The target is a secretion system C-terminal sorting domain-containing protein from Flavobacteriaceae.

Target sequence: MKHLYLVLFFVFSTVVAFGQDAKNSSDIEGLKLYPNPVTSGKIYISTKKNAPKKILIFDVLGNKALETKLIGKELNLSNLDAGVYVIRVFEKDKVATRKLIIK

Starting nanobody binder, numbered sequentially along its chain: EVQLVESGGRLVRTGGSLRLSCAASGDTFGIFFMGWFRQAPGKEREVVAEITVGGGTTWHADFVKGRFTISRDNAKNTVYLQMNSLKPEDTAVYYCAATLLGPDDRPEYHWGQGTQVTVSS

Computed backbone of the complex, before any changes:
Amino acid sequence: MKHLYLVLFFVFSTVVAFGQDAKNSSDIEGLKLYPNPVTSGKIYISTKKNAPKKILIFDVLGNKALETKLIGKELNLSNLDAGVYVIRVFEKDKVATRKLIIK
Amino acid sequence: EVQLVESGGRLVRTGGSLRLSCAASGDTFGIFFMGWFRQAPGKEREVVAEITVGGGTTWHADFVKGRFTISRDNAKNTVYLQMNSLKPEDTAVYYCAATLLGPDDRPEYHWGQGTQVTVSS
């Protein structure tokens, strides 16, 4: 079968995969954040590379609630009020975003 | 539905400057971040700069610090990337992205079609 005859099929499959966030290159391999919800004022952040990270935490209005560098895995969140937050993890040239719940 | 339209990509010489624009339209209420990613041929897409819609907080990748600046016009739902001191390694397709908070733990990304930036020696 010629590639030209299959272009529509490949384009359809590619569009579907692209629309399903399968091409979201803004994730970090092996990223785990736990516990979530946070109940003890601490969270642990690990990745496959376990390299130094920059951490940004925002409230739901987009205001910065915390900015810090993280060399180890433990992040102290005891100064943050209970609520829903957005956490941004930067490691090398990759970024990941997760919802963070503090109880 | 959110639509993102990039503009401003072109050929420039090393050391030159360029400003990219990205206008968001449609259902823009839920956008939390807007920003710029880039992808060179054969490489993974990488984050360049982002800004929060609500608080205006910015972040820039280390490889562009001091050279690129993201900004936003709140009234027009438009973000800009001012690119100074351009280098050949900045050559890439630059994509605008909007990040929406979905109902689950993972954010939803919406992408523009891309604008080509080429930096010649």

All structures and outcomes here are computed predictions, not measurements, and real binding may differ.

The first mutant carries Arg106Tyr in the binder's CDR3, where the arginine has no lasting contact with the target. It ranks level with the starting design, which remains the running best. Tyr106 rests against target Arg98, but the added contact brings no evident advantage.

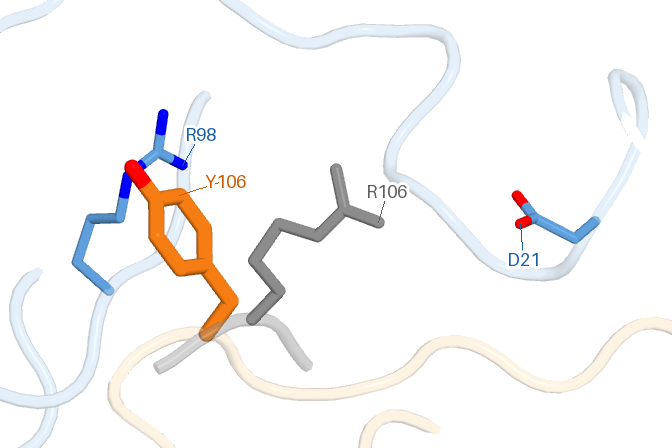
Arg106Tyr near target Asp21 and Arg98, with the old side chain in gray, the new one in orange and target residues in blue. In every panel, a dashed line is a polar contact in that particular model; the text counts only contacts that most of the models share.

The next mutant combines Gly55Asp in CDR2 with Tyr109Asn in CDR3. Gly55 grazes target Leu61, Gly62 and Asn63, while Tyr109 lies against target Ser26 and hydrogen bonds to Arg88. Predicted affinity falls, and the model cannot place the binder reliably. Asparagine may be too short to replace the tyrosine, although the aspartate could also be responsible.

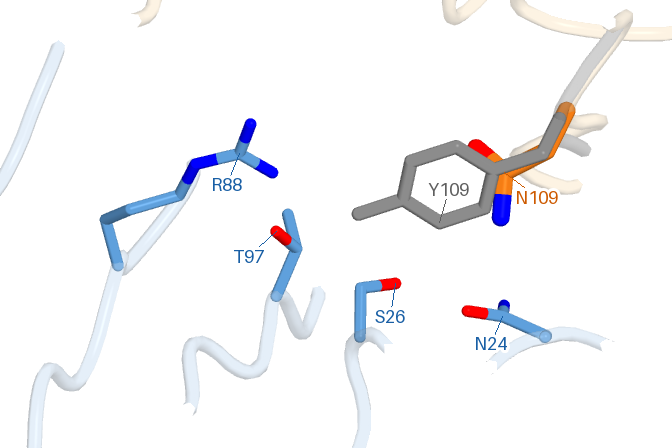
Tyr109Asn, overlaid on the earlier pose, with target Asn24, Ser26, Arg88 and Thr97.

Phe33Met and Trp59Ile replace two aromatic residues. Phe33, in CDR1, contacts target Phe58, Val86 and Arg88, and Trp59, in CDR2, contacts target Phe90. The calculation shows no real preference, so neither change is kept. Met33 retains Phe58 and Arg88, Ile59 reaches target Leu56, Phe58 and Phe90, and binder Phe32 loses target Val60. Other hydrophobic side chains seem able to cover these strands.

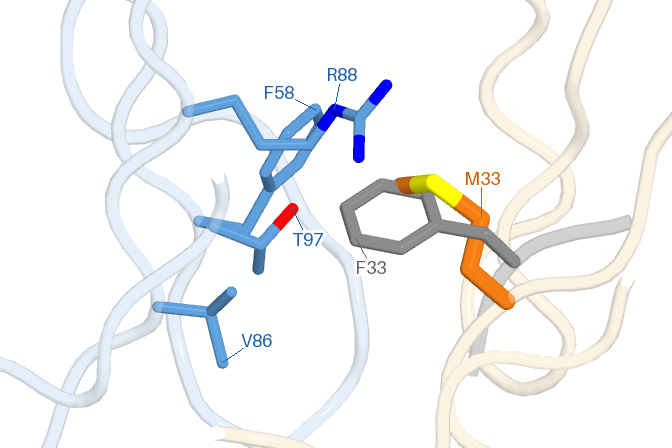
Phe33Met beside target Phe58, Val86, Arg88 and Thr97.

Phe32Met is paired with Thr58Pro. The Phe32 ring in CDR1 sits among target Phe58, Val60, Gly62 and Val86, whereas binder Thr58 in CDR2 makes no persistent contact. The mutant underperforms in silico and has no dependable pose. Methionine may fill the hydrophobic patch less well, or proline may distort CDR2.

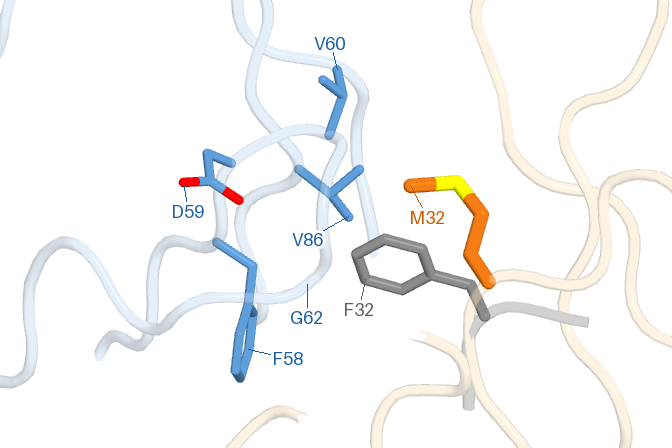
Phe32Met with target Phe58, Asp59, Val60, Gly62 and Val86.

Gly54Arg changes a CDR2 residue that brushes target Leu61, and Pro107Gly a CDR3 residue that leans on target Thr97. This mutant ranks higher and becomes the running best. Arg54 only skims target Val60 and Leu61, but Gly107 forms a main-chain hydrogen bond with the backbone of Thr97. Binder Asp105 gains a salt bridge to target Lys99, while binder Gly102 and Asp104 lose their hydrogen bonds to it. Glycine has the amide hydrogen that proline lacks, which may help CDR3 pair with the target strand, though neither change is tested alone.

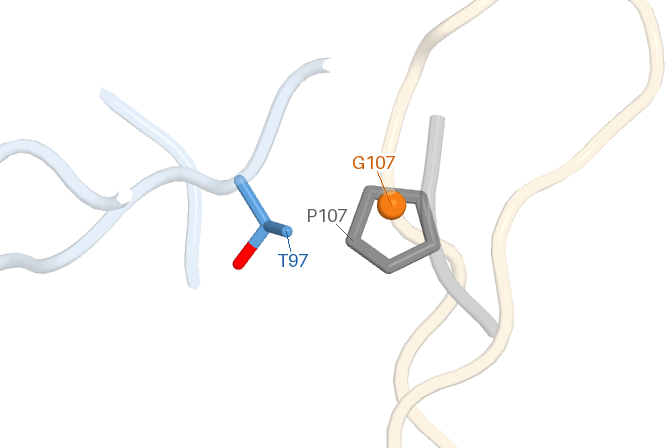
Pro107Gly next to target Thr97.

Asp105Gly removes the side chain that now forms the salt bridge with target Lys99, at a position that also bonds to the lysine's backbone. Predicted affinity rises, and the change joins Arg54 and Gly107 in the running best. The backbone bond survives, and binder Leu101 gains contact with target Arg98. The salt bridge thus appears dispensable, perhaps because a more flexible loop settles better along the strand.

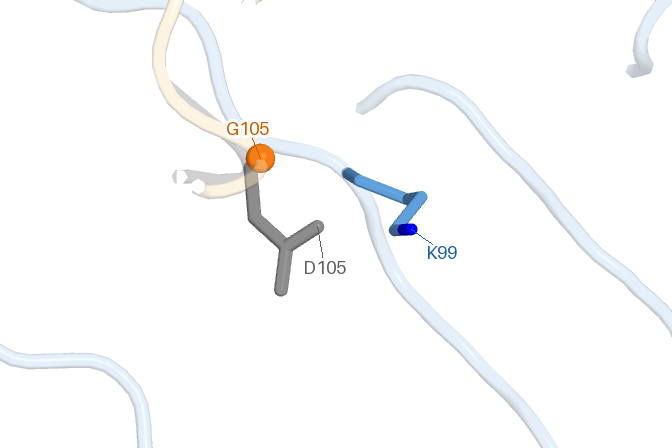
Asp105Gly next to target Lys99.

Phe33Tyr adds a hydroxyl to the ring that meets target Phe58, Val86 and Arg88, while Leu101Phe enlarges a CDR3 residue touching target Val86, Arg98 and Lys99. By the model, this mutant is far less likely to bind, and no reliable pose emerges. Since both positions border Val86, the two larger side chains may crowd the same surface.

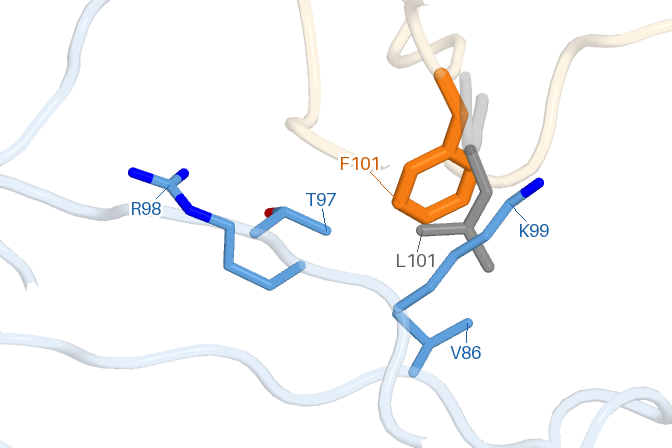
Leu101Phe with target Val86, Thr97, Arg98 and Lys99.

Phe33Asp and Leu101Gln put polar side chains at the same two positions flanking target Val86. The calculation strongly disfavors the pair and leaves the binder's placement uncertain. A likely reason is the loss of hydrophobic cover over target Phe58 and Val86, which offer polar side chains little in exchange for shedding water.

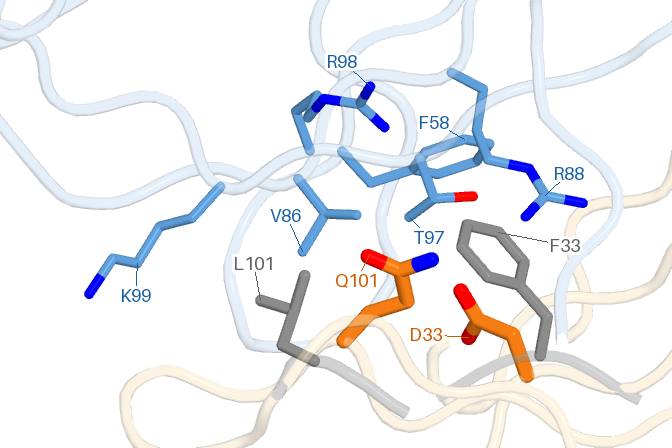
Leu101Gln and Phe33Asp, overlaid on the earlier pose, with target Phe58, Val86, Arg88, Arg98 and Lys99.

Glu50Arg reverses the charge of the CDR2 residue that forms a salt bridge with target Arg88. It comes with Leu101Phe, at the contact with target Val86, Arg98 and Lys99. The mutant ranks far below the running best, without a trustworthy pose. Repulsion between the two arginines is a plausible cause, with the phenylalanine possibly adding to the cost.

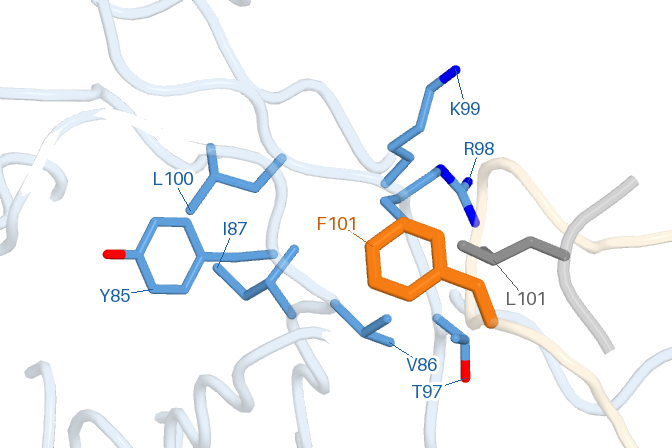
Leu101Phe, overlaid on the earlier pose, among target residues including Val86, Thr97, Arg98 and Lys99.

Phe33Glu replaces the ring lying on target Phe58, Val86 and Arg88. Its partner, Arg106Lys, alters a residue that in the running best forms a salt bridge with target Asp27 and touches the like-charged Arg98. Predicted affinity falls sharply. Glu33 forms a salt bridge with Arg88 but leaves Phe58 and Val86, Lys106 keeps only Arg98, and binder Phe32 loses target Val60. The new ion pair apparently cannot repay these losses.

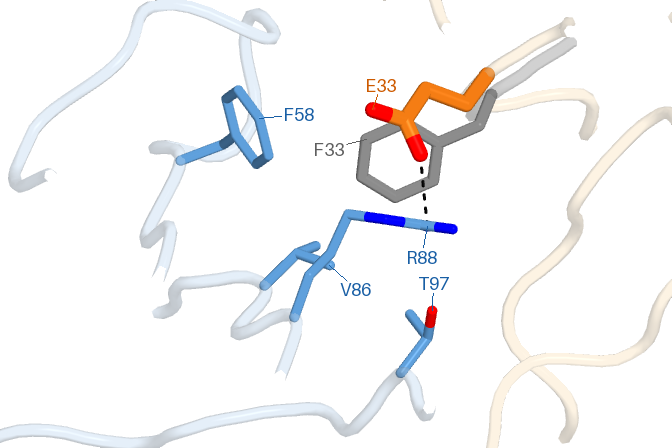
Phe33Glu beside target Phe58, Val86, Arg88 and Thr97.

Arg54Gly removes a side chain that now rests on target Leu61, and Leu101Phe again replaces the leucine on target Val86, Arg98 and Lys99. This mutant ranks lower. Gly54 hardly reaches Leu61, while Phe101 keeps the leucine's partners and adds target Thr97. Binder Tyr109 loses its hydrogen bond to Thr97 and meets target Val95. Either reduced cover of Leu61 or disturbance around Thr97 could explain the result.

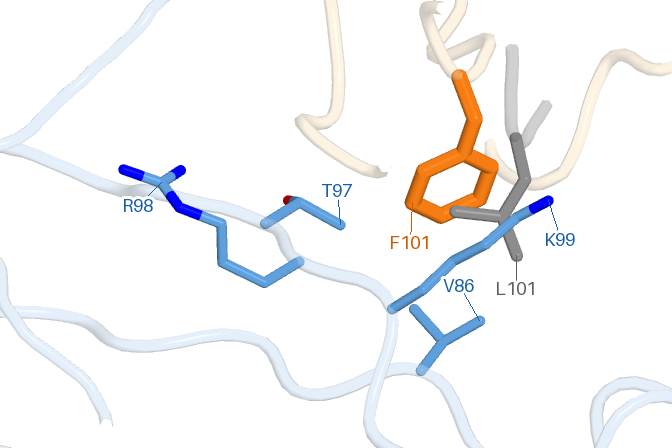
Leu101Phe alongside target Val86, Thr97, Arg98 and Lys99.

Thr52His and Thr57Val change two CDR2 threonines, each of which touches target Phe58 and hydrogen bonds to the backbone of target Gly62. The calculation disfavors the mutant. Both new residues still touch Phe58, but both hydrogen bonds vanish, and binder Phe32 loses target Phe58, Val60 and Gly62. New framework hydrogen bonds to target Asp93 and Lys94 do not compensate. The small hydroxyl-bearing side chains probably help hold the target loop in place.

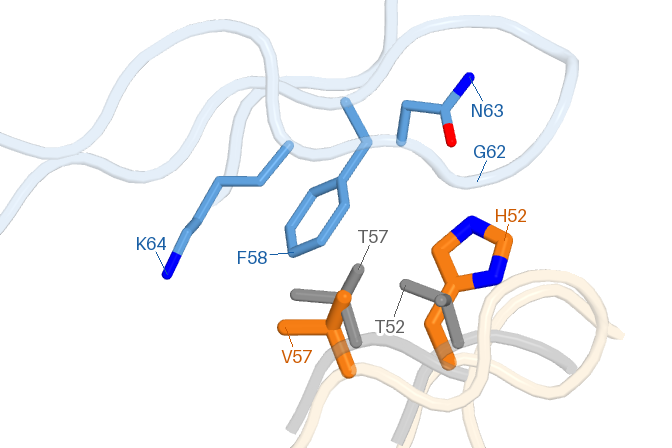
Thr57Val and Thr52His with target Phe58, Gly62, Asn63 and Lys64.

Trp59Met replaces a ring now contacting target Leu56 and Phe90, and Leu101Glu places an acid where leucine meets target Val86, Arg98 and Lys99. The model finds this mutant less likely to bind. Met59 trades Phe90 for target Phe58, and Glu101 forms a salt bridge with Lys99 but gives up Val86 and Arg98. Nonpolar contact again seems worth more than an added charge pair.

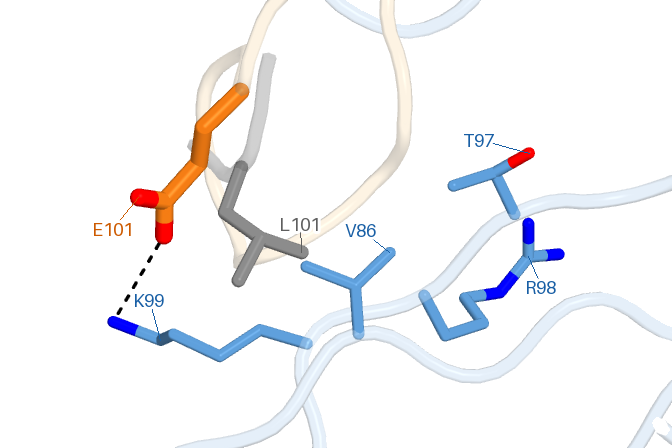
Leu101Glu with target Val86, Thr97, Arg98 and Lys99.

Leu101Phe is next combined with Arg106Glu. Both old residues touch target Arg98, and the arginine also pairs with target Asp27. The mutant underperforms in silico. Glu106 stays against Arg98 but has no salt bridge, while binder Phe101 and Phe33 both gain target Thr97. Losing Asp27 may matter. Every mutant containing Phe101 also ranks lower, which casts suspicion on that ring without isolating its effect.

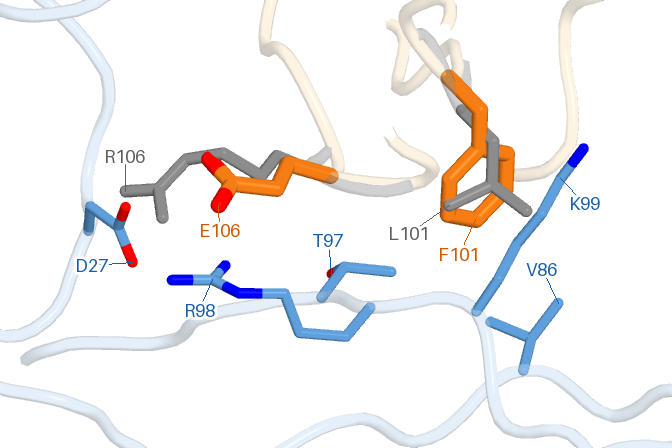
Leu101Phe and Arg106Glu with target Asp27, Val86, Thr97, Arg98 and Lys99.

Glu50Leu removes the acid paired with target Arg88, and Gly105Tyr adds a ring where the binder's backbone bonds to target Lys99. Predicted affinity drops steeply, and the model settles on no clear pose. Arg88 may be left without a countercharge, and tyrosine may restrict a loop shape that glycine allows.

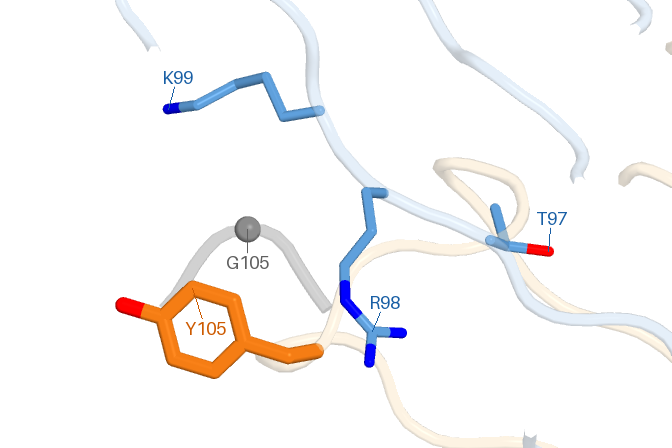
Gly105Tyr, overlaid on the earlier pose, with target Thr97, Arg98 and Lys99.

Phe32Val, made alone, shortens the side chain nestled among target Phe58, Val60, Gly62 and Val86. It ranks below the running best. Val32 makes no consistent contact, and binder Leu101 loses target Arg98. Hydrophobic character seems insufficient here without the size and shape to fill the patch.

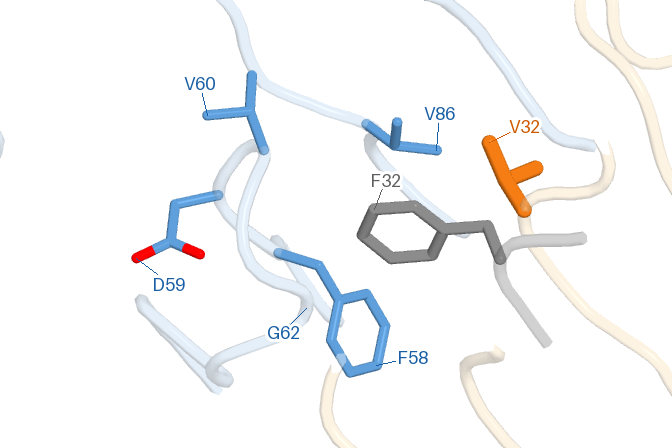
Phe32Val with target Phe58, Asp59, Val60, Gly62 and Val86.

Gly55Lys alters a residue whose backbone now bonds to that of target Leu61. Alongside it, Tyr109Phe keeps the ring beside target Ser26 but removes the hydroxyl from a residue bonded to target Arg88 and Thr97. Predicted affinity is essentially unchanged, and the running best stands. Lys55 touches target Gly62 and Asn63 without the backbone bond, and Phe109 contacts Ser26 and target Val95. Binder Phe32 loses Gly62 and binder Leu101 loses target Arg98, so gains and losses may cancel.

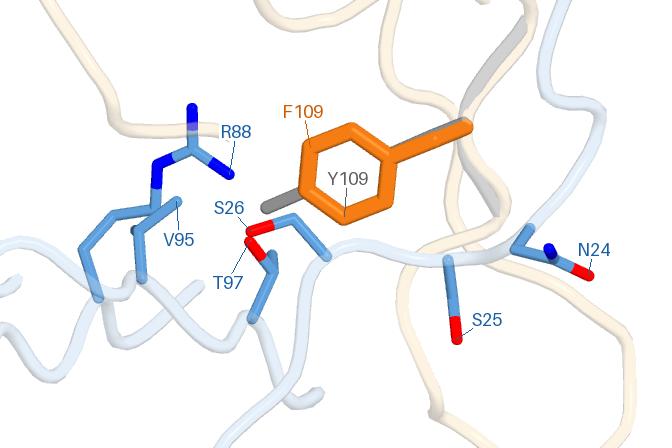
Tyr109Phe, with the old binder overlaid on the new pose, near target Ser26, Arg88, Val95 and Thr97.

Arg54Leu and Gly55Ala change neighbors that both engage target Leu61, the first by packing and the second through its backbone. The mutant outperforms the running best in silico, and both changes are carried forward. Leu54 lies against Leu61, while Ala55 keeps the backbone bond and adds contact with target Gly62 and Asn63. Leucine plausibly suits its nonpolar partner, and a methyl group may fill space without displacing the loop, but their contributions cannot be separated.

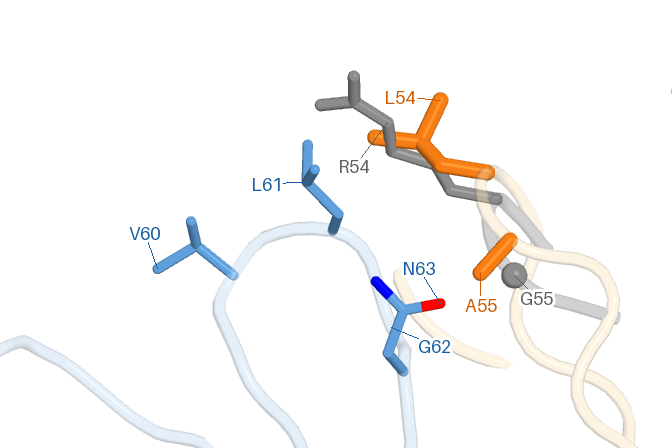
Gly55Ala and Arg54Leu with target Val60, Leu61, Gly62 and Asn63.

Gly107Leu adds a side chain where the backbone pairs with target Thr97, and Tyr109Ala trims the residue that engages target Ser26, Arg88 and Thr97. The calculation heavily disfavors this mutant. The binder shifts, Leu107 touches Thr97 and target Arg98 without the backbone bond, and Ala109 has no stable contact. Binder Leu101 also loses target Val86, Arg98 and Lys99, suggesting that CDR3 has slipped from its place along the strand.

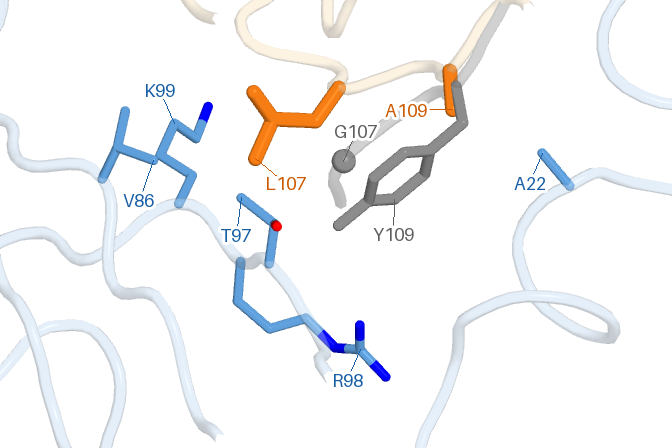
Tyr109Ala and Gly107Leu, with the old binder overlaid on the new pose, near target Val86, Thr97, Arg98 and Lys99.

The best design overall carries Gly54Leu, Gly55Ala, Asp105Gly and Pro107Gly relative to the start. It ranks far above the starting design, and its interface is predicted with moderate confidence.

Its sequence is: EVQLVESGGRLVRTGGSLRLSCAASGDTFGIFFMGWFRQAPGKEREVVAEITVLAGTTWHADFVKGRFTISRDNAKNTVYLQMNSLKPEDTAVYYCAATLLGPDGRGEYHWGQGTQVTVSS

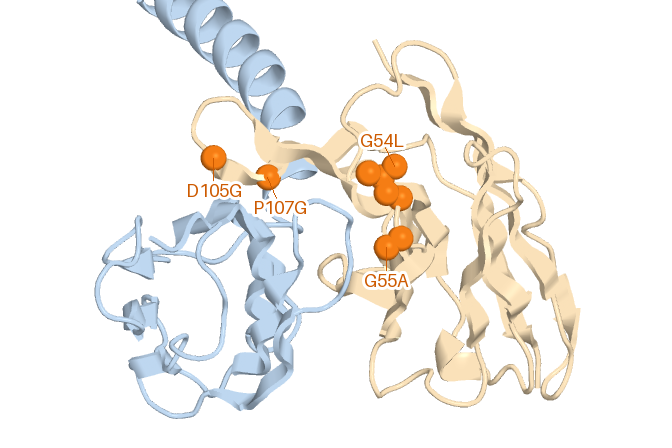
The whole final complex, with the target in pale blue, the binder in pale orange and side chains that differ from the start as orange spheres.

The predictions favor a binder that covers target Phe58 and Val86 with well-fitted hydrophobic side chains: Phe32, Phe33 and Leu101, with Trp59 nearby on target Leu56 and Phe90. Methionine at 33 with isoleucine at 59 is tolerated. Around this core, they favor Glu50 opposite target Arg88, threonines at 52 and 57 bonding to the backbone of target Gly62, and an aromatic ring at 109. At the target's Leu61 loop, the preferred pair is a nonpolar Leu54 and a small Ala55. In CDR3, glycines at 105 and 107 suit backbone pairing with target Lys99 and Thr97, while Arg106 between them reaches target Asp27.

The calculations argue against shrinking binder position 32, placing acidic or other polar groups at 33 or 101, enlarging 101, removing the acid at 50, the two threonine hydroxyls or the ring at 109, and adding bulk at 105 or 107. Most of these warnings come from paired changes, so the share of each position is uncertain. Overall, the model prefers close hydrophobic fit and backbone hydrogen bonds to new salt bridges gained at their expense.